# Tuning a nanobody against a Ponticaulis DUF6881 protein

Target, a DUF6881 domain-containing protein from Ponticaulis sp.: MADYLAVSWRHDFEEEPDLIYYEVQEDSSVTRMVEHFKDGALVRDNLELATAREDSETPLTCLCGGQFPAADKIDQVMKPPQFDVKPIAPRRFEGLFRAARNKD

Starting nanobody: QVQLAESGGGLVQPGGSLRLSCSASGGFRGVFAMGWYRQAPGKQRELVASIFRSEDDTTNYADSVKGRFTISRDNVEKRVYLEMNNLKPEDTAVYYCNAENIITDYWGQGTQVTVSS

Predicted structure:
């Protein structure tokens, strides 16, 4: 069973996402994600596409091969005022993913 | 896609100083912190210092380097520095630049620091 999580990230950068949605497998691997930007744009990635980019001599992207941190590590490493993690419904993730454009 | 390049390592006498620099190129999206780790032969890699990529620039230091090392970042470029003062032989190690994304860590190839008479 996959978990679906929304991570809020508070910052003043215009070029960084302020909300990131993750599809997290039981082994903590991340297989799909959607970045939400302050202008409302949605950008998606998945493990298949990220792996293909790796195989093309393009360096590994930040969006592939990753592991979502355990709950105790989130509390210790990711400072709560900057980051907040909440579950979301699978169907909400699916809607966001379908609406998003592919990461280049 | 984040590529990290360290520089500034070398040989220095005890009590001396070095300044390490790390620059990031390629995709930097989602990186919320950068830092320095070190690894001496036969030992595990350990955190030396980290700095959050936020307006507050929150920093963390290993107890063994507090008061001697200072981490900082360049607001214009994706670059971090480690000022190392009052160096000791036990600081001898390969120093690695690290960048943290929520789900992925990026590592440089390392720069050697040797503190020896």
């Amino acid at each position: 069973m996959a978990d679906y999580l929304a991570v809020s990230w508070r910052h003043d950068f215009e070029e960084e996402p302020d909300l990131i949605y993750y599809e997290v497998q039981e082994d903590s691997s991340v297989t799909r994600m959607v970045e939400h930007f302050k202008d409302g744009a949605l950008v998606r990635d998945n493990l298949e596409l990220a792996t293909a980019r790796e195989d093309s001599e393009t360096p590994l992207t930040c969006l592939c091969g990753g592991q979502f941190p355990a709950a105790d590590k989130i509390d210790q490493v990711m400072k709560p005022p900057q980051f907040d993690v909440k579950p979301i419904a699978p169907r909400r993730f699916e809607g966001l993913f379908r609406a998003a454009r592919n990461k280049d | 896609q984040v590529q990290l390049a360290e520089s500034g390592g070398g040989l220095v006498q005890p009590g001396g100083s070095l300044r390490l620099s790390c620059s990031a190129s390629g995709g930097f999206r989602g990186v919320f912190a950068m830092g320095w780790y070190r690894q001496a032969p036969g030992k595990q890699r350990e955190l030396v210092a980290s700095i959050f990529r936020s307006e507050d620039d929150t920093t963390n230091y290993a107890d063994s380097v507090k008061g001697r090392f200072t981490i900082s970042r360049d607001n214009v470029e994706k670059r971090v520095y480690l000022e190392m003062n009052n160096l000791k032989p036990e600081d001898t190690a390969v120093y690695y630049c690290n960048a943290e994304n929520i789900i992925t860590d990026y590592w440089g190839q390392g720069t050697q620091v040797t503190v020896s008479s």

The site combined hydrophobic strand residues (W9, Y22, F83), an acidic stretch (D12, E15, E16), a loop spanning T58 to P69, and helical K73 and V77. All three nanobody CDRs reached it. Numbering is sequential along each chain, and replacements always refer to the binder.

Every structure and binding effect here was computed rather than measured. Each mutant was compared with the parent sequence, meaning the best design so far.

## 1. N101->V, I103->S

On this prediction, N101->V with I103->S would make binding much weaker. In CDR3, N101 had only grazed target C62, but I103 had nestled against target Y22, V30 and F68, with a backbone hydrogen bond to Q67. The mutant had no reliable pose, plausibly because small, polar serine could not fill that hydrophobic patch.

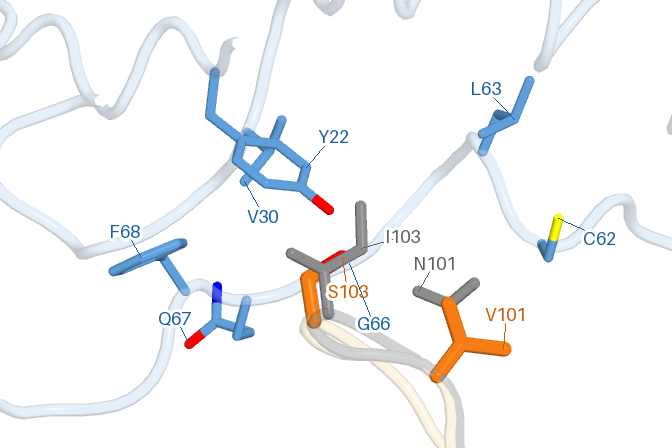
I103->S and N101->V near target Y22, V30, C62 and F68, with old side chains gray, new ones orange and target residues blue. Dashes in these pictures mark polar contacts in a single prediction; the text counts only contacts that most of the models share.

## 2. F28->H, G30->V, F32->V, I102->W

This variant was a far worse predicted binder than the parent sequence. CDR1's G30 had hydrogen-bonded through its backbone to target E16, and F32 had touched target W9 and F83. CDR3's I102 had sat against target Y22, M78 and F83, where tryptophan may have been too bulky. No dependable pose emerged.

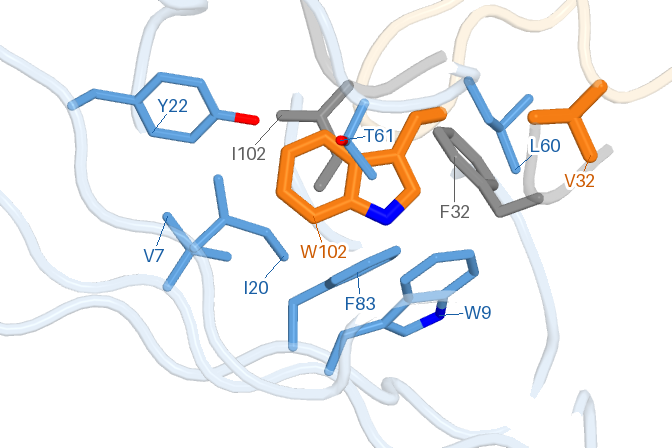
I102->W and F32->V beside target W9, Y22 and F83.

## 3. F28->R, R29->P, V31->A, S54->N

With these replacements, expected affinity was lower. Three hit peripheral residues, but CDR1's R29 had formed a salt bridge with target E35 and leaned on P17 and F37. Proline removes that charge and constrains the backbone, perhaps explaining the uncertain placement.

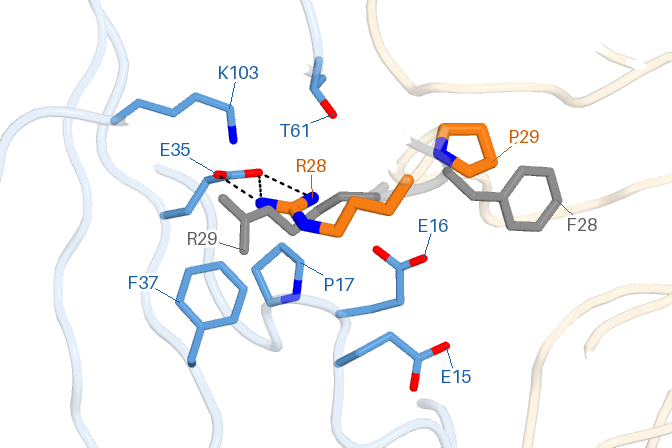
F28->R and R29->P near target E16, P17, E35 and F37.

## 4. F28->W, F32->L, R53->G, T58->P

Think of this set as a large predicted downgrade to binding. CDR2's R53 had covered target F13 and paired with E15 and E16, which a glycine cannot replicate. That loss was one suspect, though F32 also gave up its ring, and the pose was unresolved.

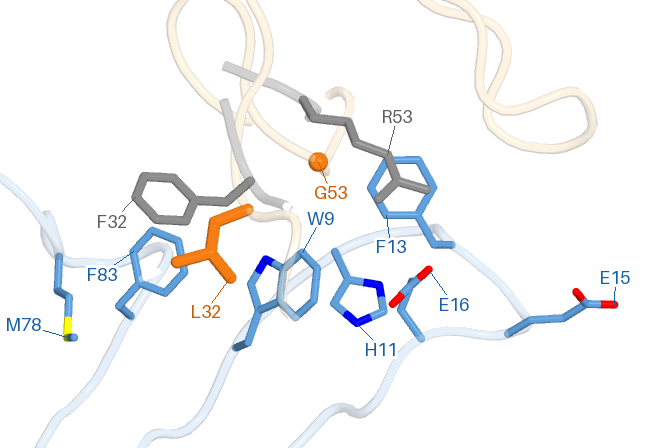
F32->L and R53->G beside target W9, F13, E15 and E16.

## 5. F32->Y, R53->K, S54->E, Y106->P

The computed effect on affinity was strongly detrimental. Lysine kept R53's charge, but tyrosine added a hydroxyl near hydrophobic target W9 and F83, and glutamate brought negative charge toward an acidic region. Proline may also have distorted CDR3. Without a credible pose, these remained guesses.

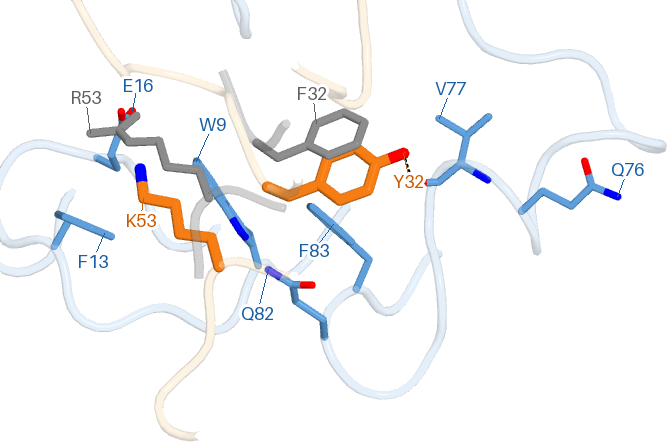
F32->Y and R53->K near target W9, E16 and F83.

## 6. T104->N

T104->N was predicted to make binding stronger. This CDR3 position traded a hydrogen bond to the target C62 backbone for packing against that residue. Binder I102 gained target V7, while binder Q1 lost target P59. Better seating of CDR3 was possible, but the contacts did not clearly explain the gain. This became the parent sequence.

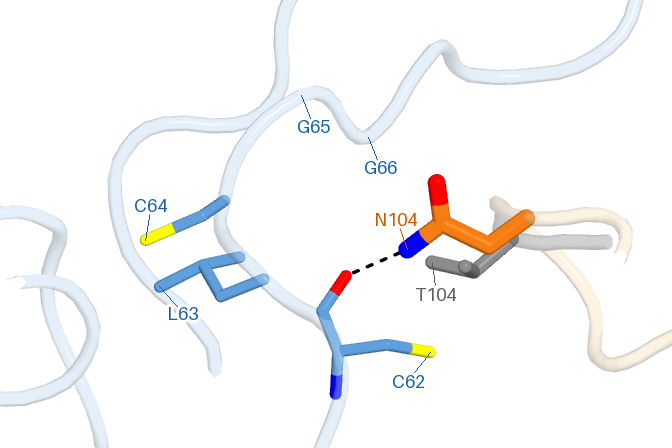
T104->N beside target C62 through G66.

## 7. S54->H, I103->M

Against the target, this variant was modelled as a much poorer binder than the parent sequence. S54 had touched target Q82, and I103 had fitted among target Y22, V30, L63 and F68. No convincing pose remained. Methionine is hydrophobic but unbranched, so shape may have mattered, although the larger histidine could also have interfered.

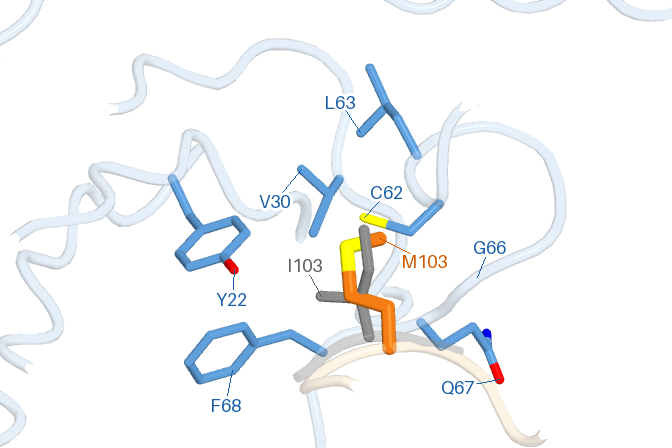
I103->M among target Y22, V30, L63 and F68.

## 8. R53->P, T58->S, E100->Y, I102->M

Once these were in the sequence, predicted affinity was far lower. P53 kept target F13 but lost the salt bridge to E16. CDR3's Y100 lay against target K73 and V77, giving up glutamate's bridge to K73. M102 exchanged target F83 for F68 and P69. The added packing apparently could not repay the lost charge pairs.

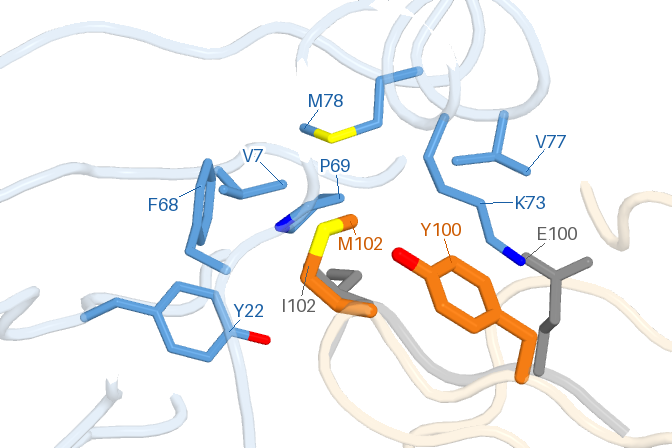
I102->M and E100->Y near target Y22, F68, K73 and V77.

## 9. R29->I, F32->N, I102->K, N104->A

These four amounted to a major downgrade in modelled binding, with no trustworthy pose. Isoleucine could not keep R29's bridge to target E35, and alanine shortened the residue touching target C62. Asparagine and lysine put polar groups where F32 and I102 had met hydrophobic surface, probably a costly exchange.

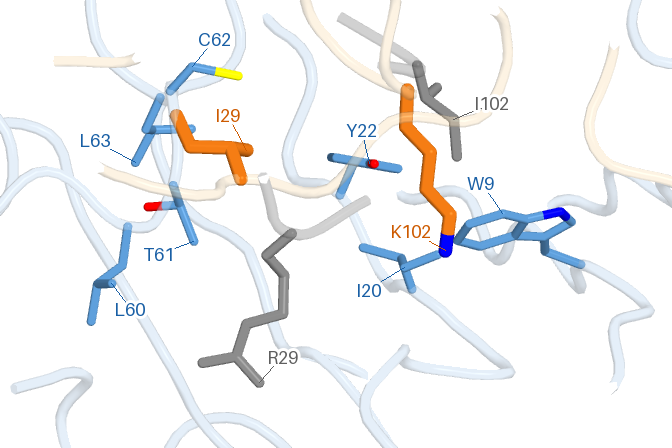
R29->I and I102->K with target W9, I20, Y22 and L63.

## 10. G27->Y, I102->K

The expected effect on affinity was severely detrimental, and the binder could not be placed with confidence. CDR1's G27 had only brushed target P59 and L60, whereas I102 had contacted target V7, Y22, M78 and F83. Burying a charge there seemed the likelier problem, though tyrosine was never tested alone.

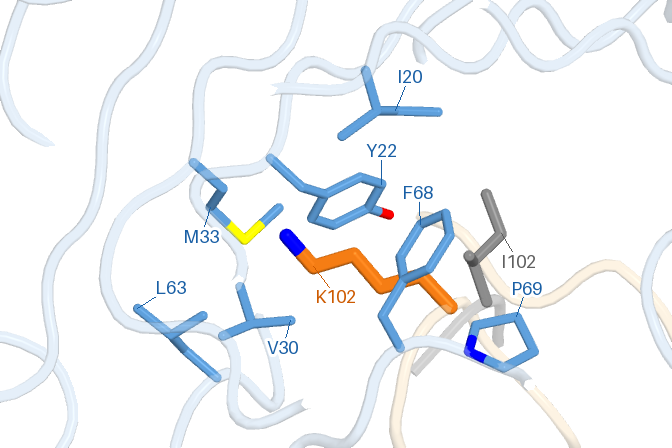
I102->K near target I20, Y22, L63 and F68.

## 11. F32->V, E55->D

On this prediction, F32->V with E55->D would weaken binding. Valine kept target W9 and F83 but lost V77. In CDR2, E55 had sat near like-charged target D12, while D55 formed a salt bridge with target R10. However, binder E100 lost its bridge to target K73, which may have outweighed that.

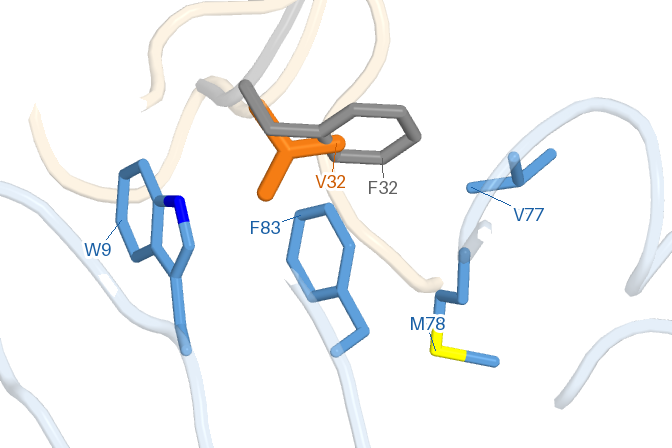
F32->V beside target W9, V77, M78 and F83.

## 12. G26->T, R29->K, T58->R, I102->T

This variant was computed to be a far worse binder than the parent sequence, and its pose was uncertain. G26 and T58 had made no lasting contacts, and lysine preserved R29's charge. Smaller, more polar threonine at 102 may have poorly matched target Y22 and M78.

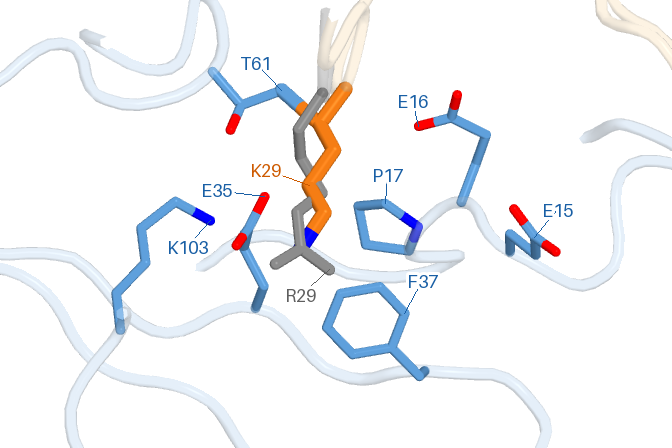
R29->K near target E16, E35 and F37.

## 13. G27->R, F52->Y, E55->T, N101->H

With these in place, predicted affinity was about unchanged. CDR2's Y52 kept phenylalanine's contact with target V77, hydrogen-bonded to its backbone and reached K79. T55 removed the like charge near target D12, and R27 stayed peripheral. Meanwhile, H101 lost target C62 and binder I102 lost target V7. Gains and losses perhaps cancelled, and the parent sequence stayed.

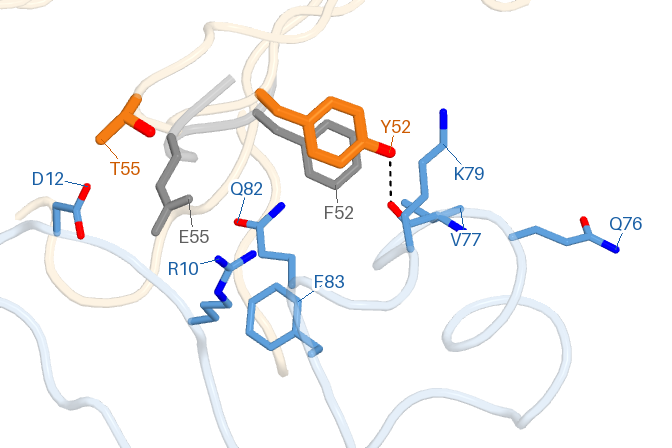
F52->Y and E55->T near target D12, V77 and K79.

## 14. F32->I

Think of F32->I as a predicted downgrade to binding. Isoleucine touched the same target residues, W9, V77 and F83, so its own contacts did not explain this. Elsewhere, contacts shifted: binder F52 moved from target V77 to K79, and binder E100 again lost target K73, suggesting a less favorable seating.

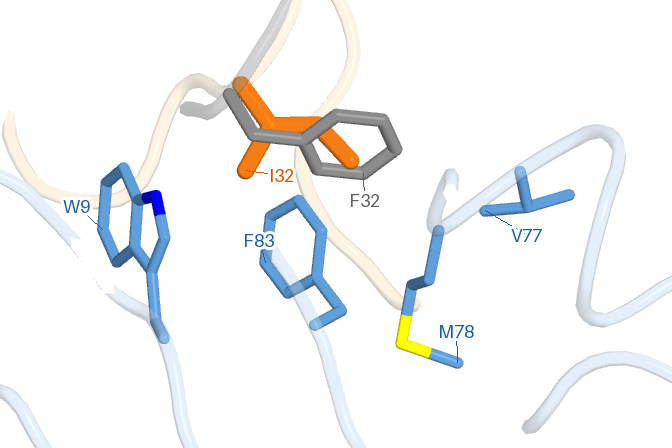
F32->I beside target W9, V77, M78 and F83.

## 15. F32->V, F52->L

The modelled effect on affinity was beneficial. V32 kept target W9 and F83, while L52 retained F52's contact with target V77 and added Q82 and F83. Binder R53 gained a backbone hydrogen bond to target W9, and, unlike in mutant 11, the E100 salt bridge survived. Leucine may have complemented the smaller valine, so the value of V32 seemed to depend on context. Both were carried forward.

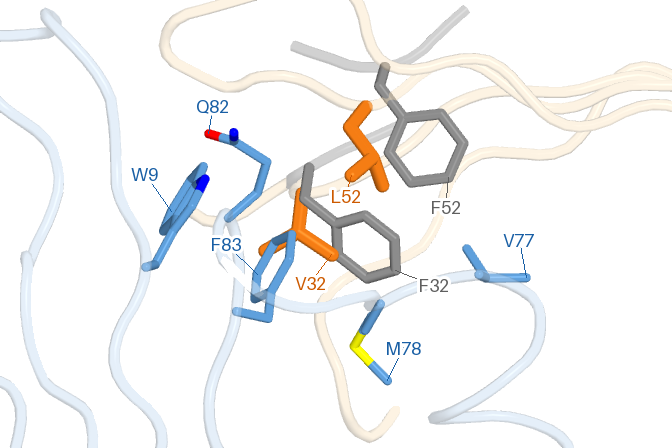
F32->V and F52->L against target W9, V77, Q82 and F83.

## 16. R29->K, G30->R, A33->L, N101->T

Together, these were predicted to strengthen binding. K29 gave up arginine's contacts with target E35 and F37, but R30 took them over. It also formed a salt bridge with target E16, kept glycine's backbone bond there and hydrogen-bonded to the E15 backbone. L33 pressed on target V77, which binder L52 released, and T101 moved from target T61 to L60. Arginine seemed better placed at 30, though no replacement was isolated. All four entered the parent sequence.

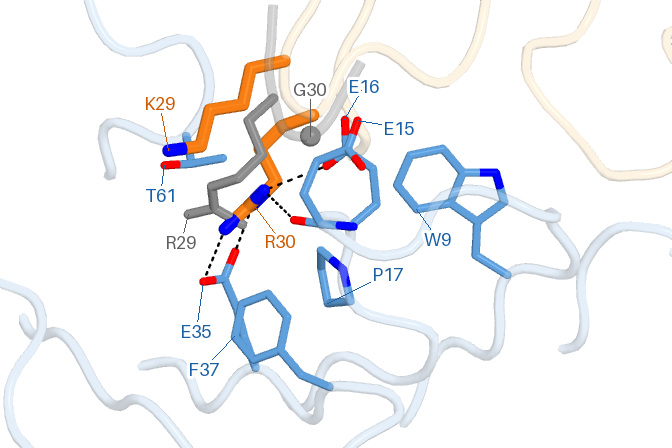
G30->R and R29->K near target E15, E16, E35 and F37.

## 17. V31->I

The V31->I variant was about as good a predicted binder as the parent sequence. In CDR1, valine had rested on target L60, while isoleucine lost that contact and only skimmed target W9. The extra carbon brought no evident benefit, so valine stayed.

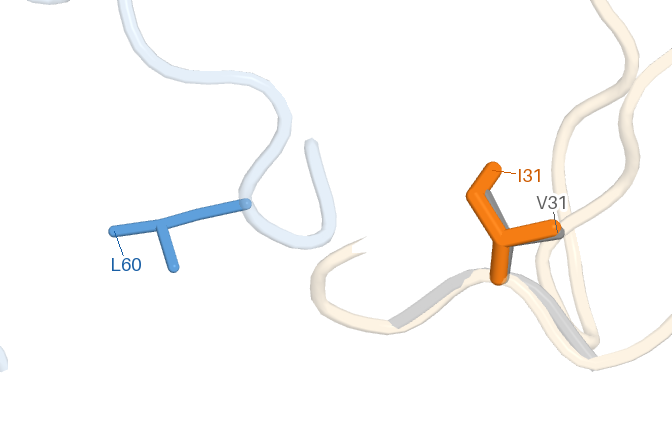
V31->I beside target L60.

## What the predictions favor

Mutant 16 was the best overall, with a confidently modelled interface and far better predicted binding than the start.

Final sequence: QVQLAESGGGLVQPGGSLRLSCSASGGFKRVVLMGWYRQAPGKQRELVASILRSEDDTTNYADSVKGRFTISRDNVEKRVYLEMNNLKPEDTAVYYCNAETIINDYWGQGTQVTVSS

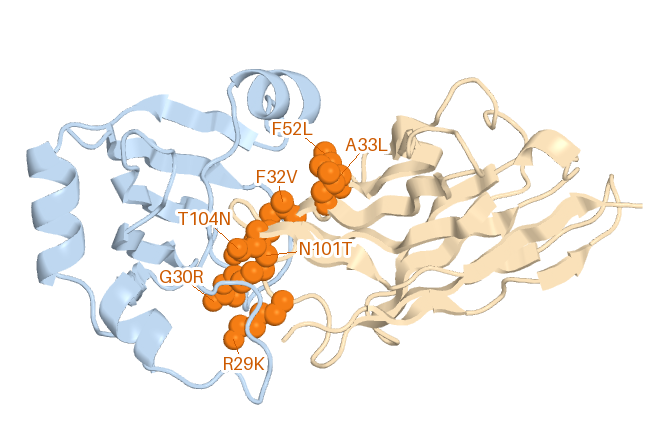
The final complex, with the target pale blue, the binder pale orange and side chains differing from the start as orange spheres.

The predictions favored a hydrophobic core: binder I102 on target V7, Y22 and M78, and binder I103 on target Y22, V30, L63 and F68, backbone-bonded to Q67. Alongside it, they favored aliphatic binder V32, L33 and L52 together, covering target W9, V77 and F83. Asparagine at binder 104 was the only gain isolated to one replacement.

Around that core, the models preferred complementary charges: binder R30 and R53 facing target E16, R30 also reaching target E35, and binder E100 and E55 pairing with target K73 and R10, respectively.

They argued against replacing either CDR3 isoleucine or R53, although those changes always came with others. They also disfavored F32->I on its own and combinations that broke the bridge from binder E100 to target K73.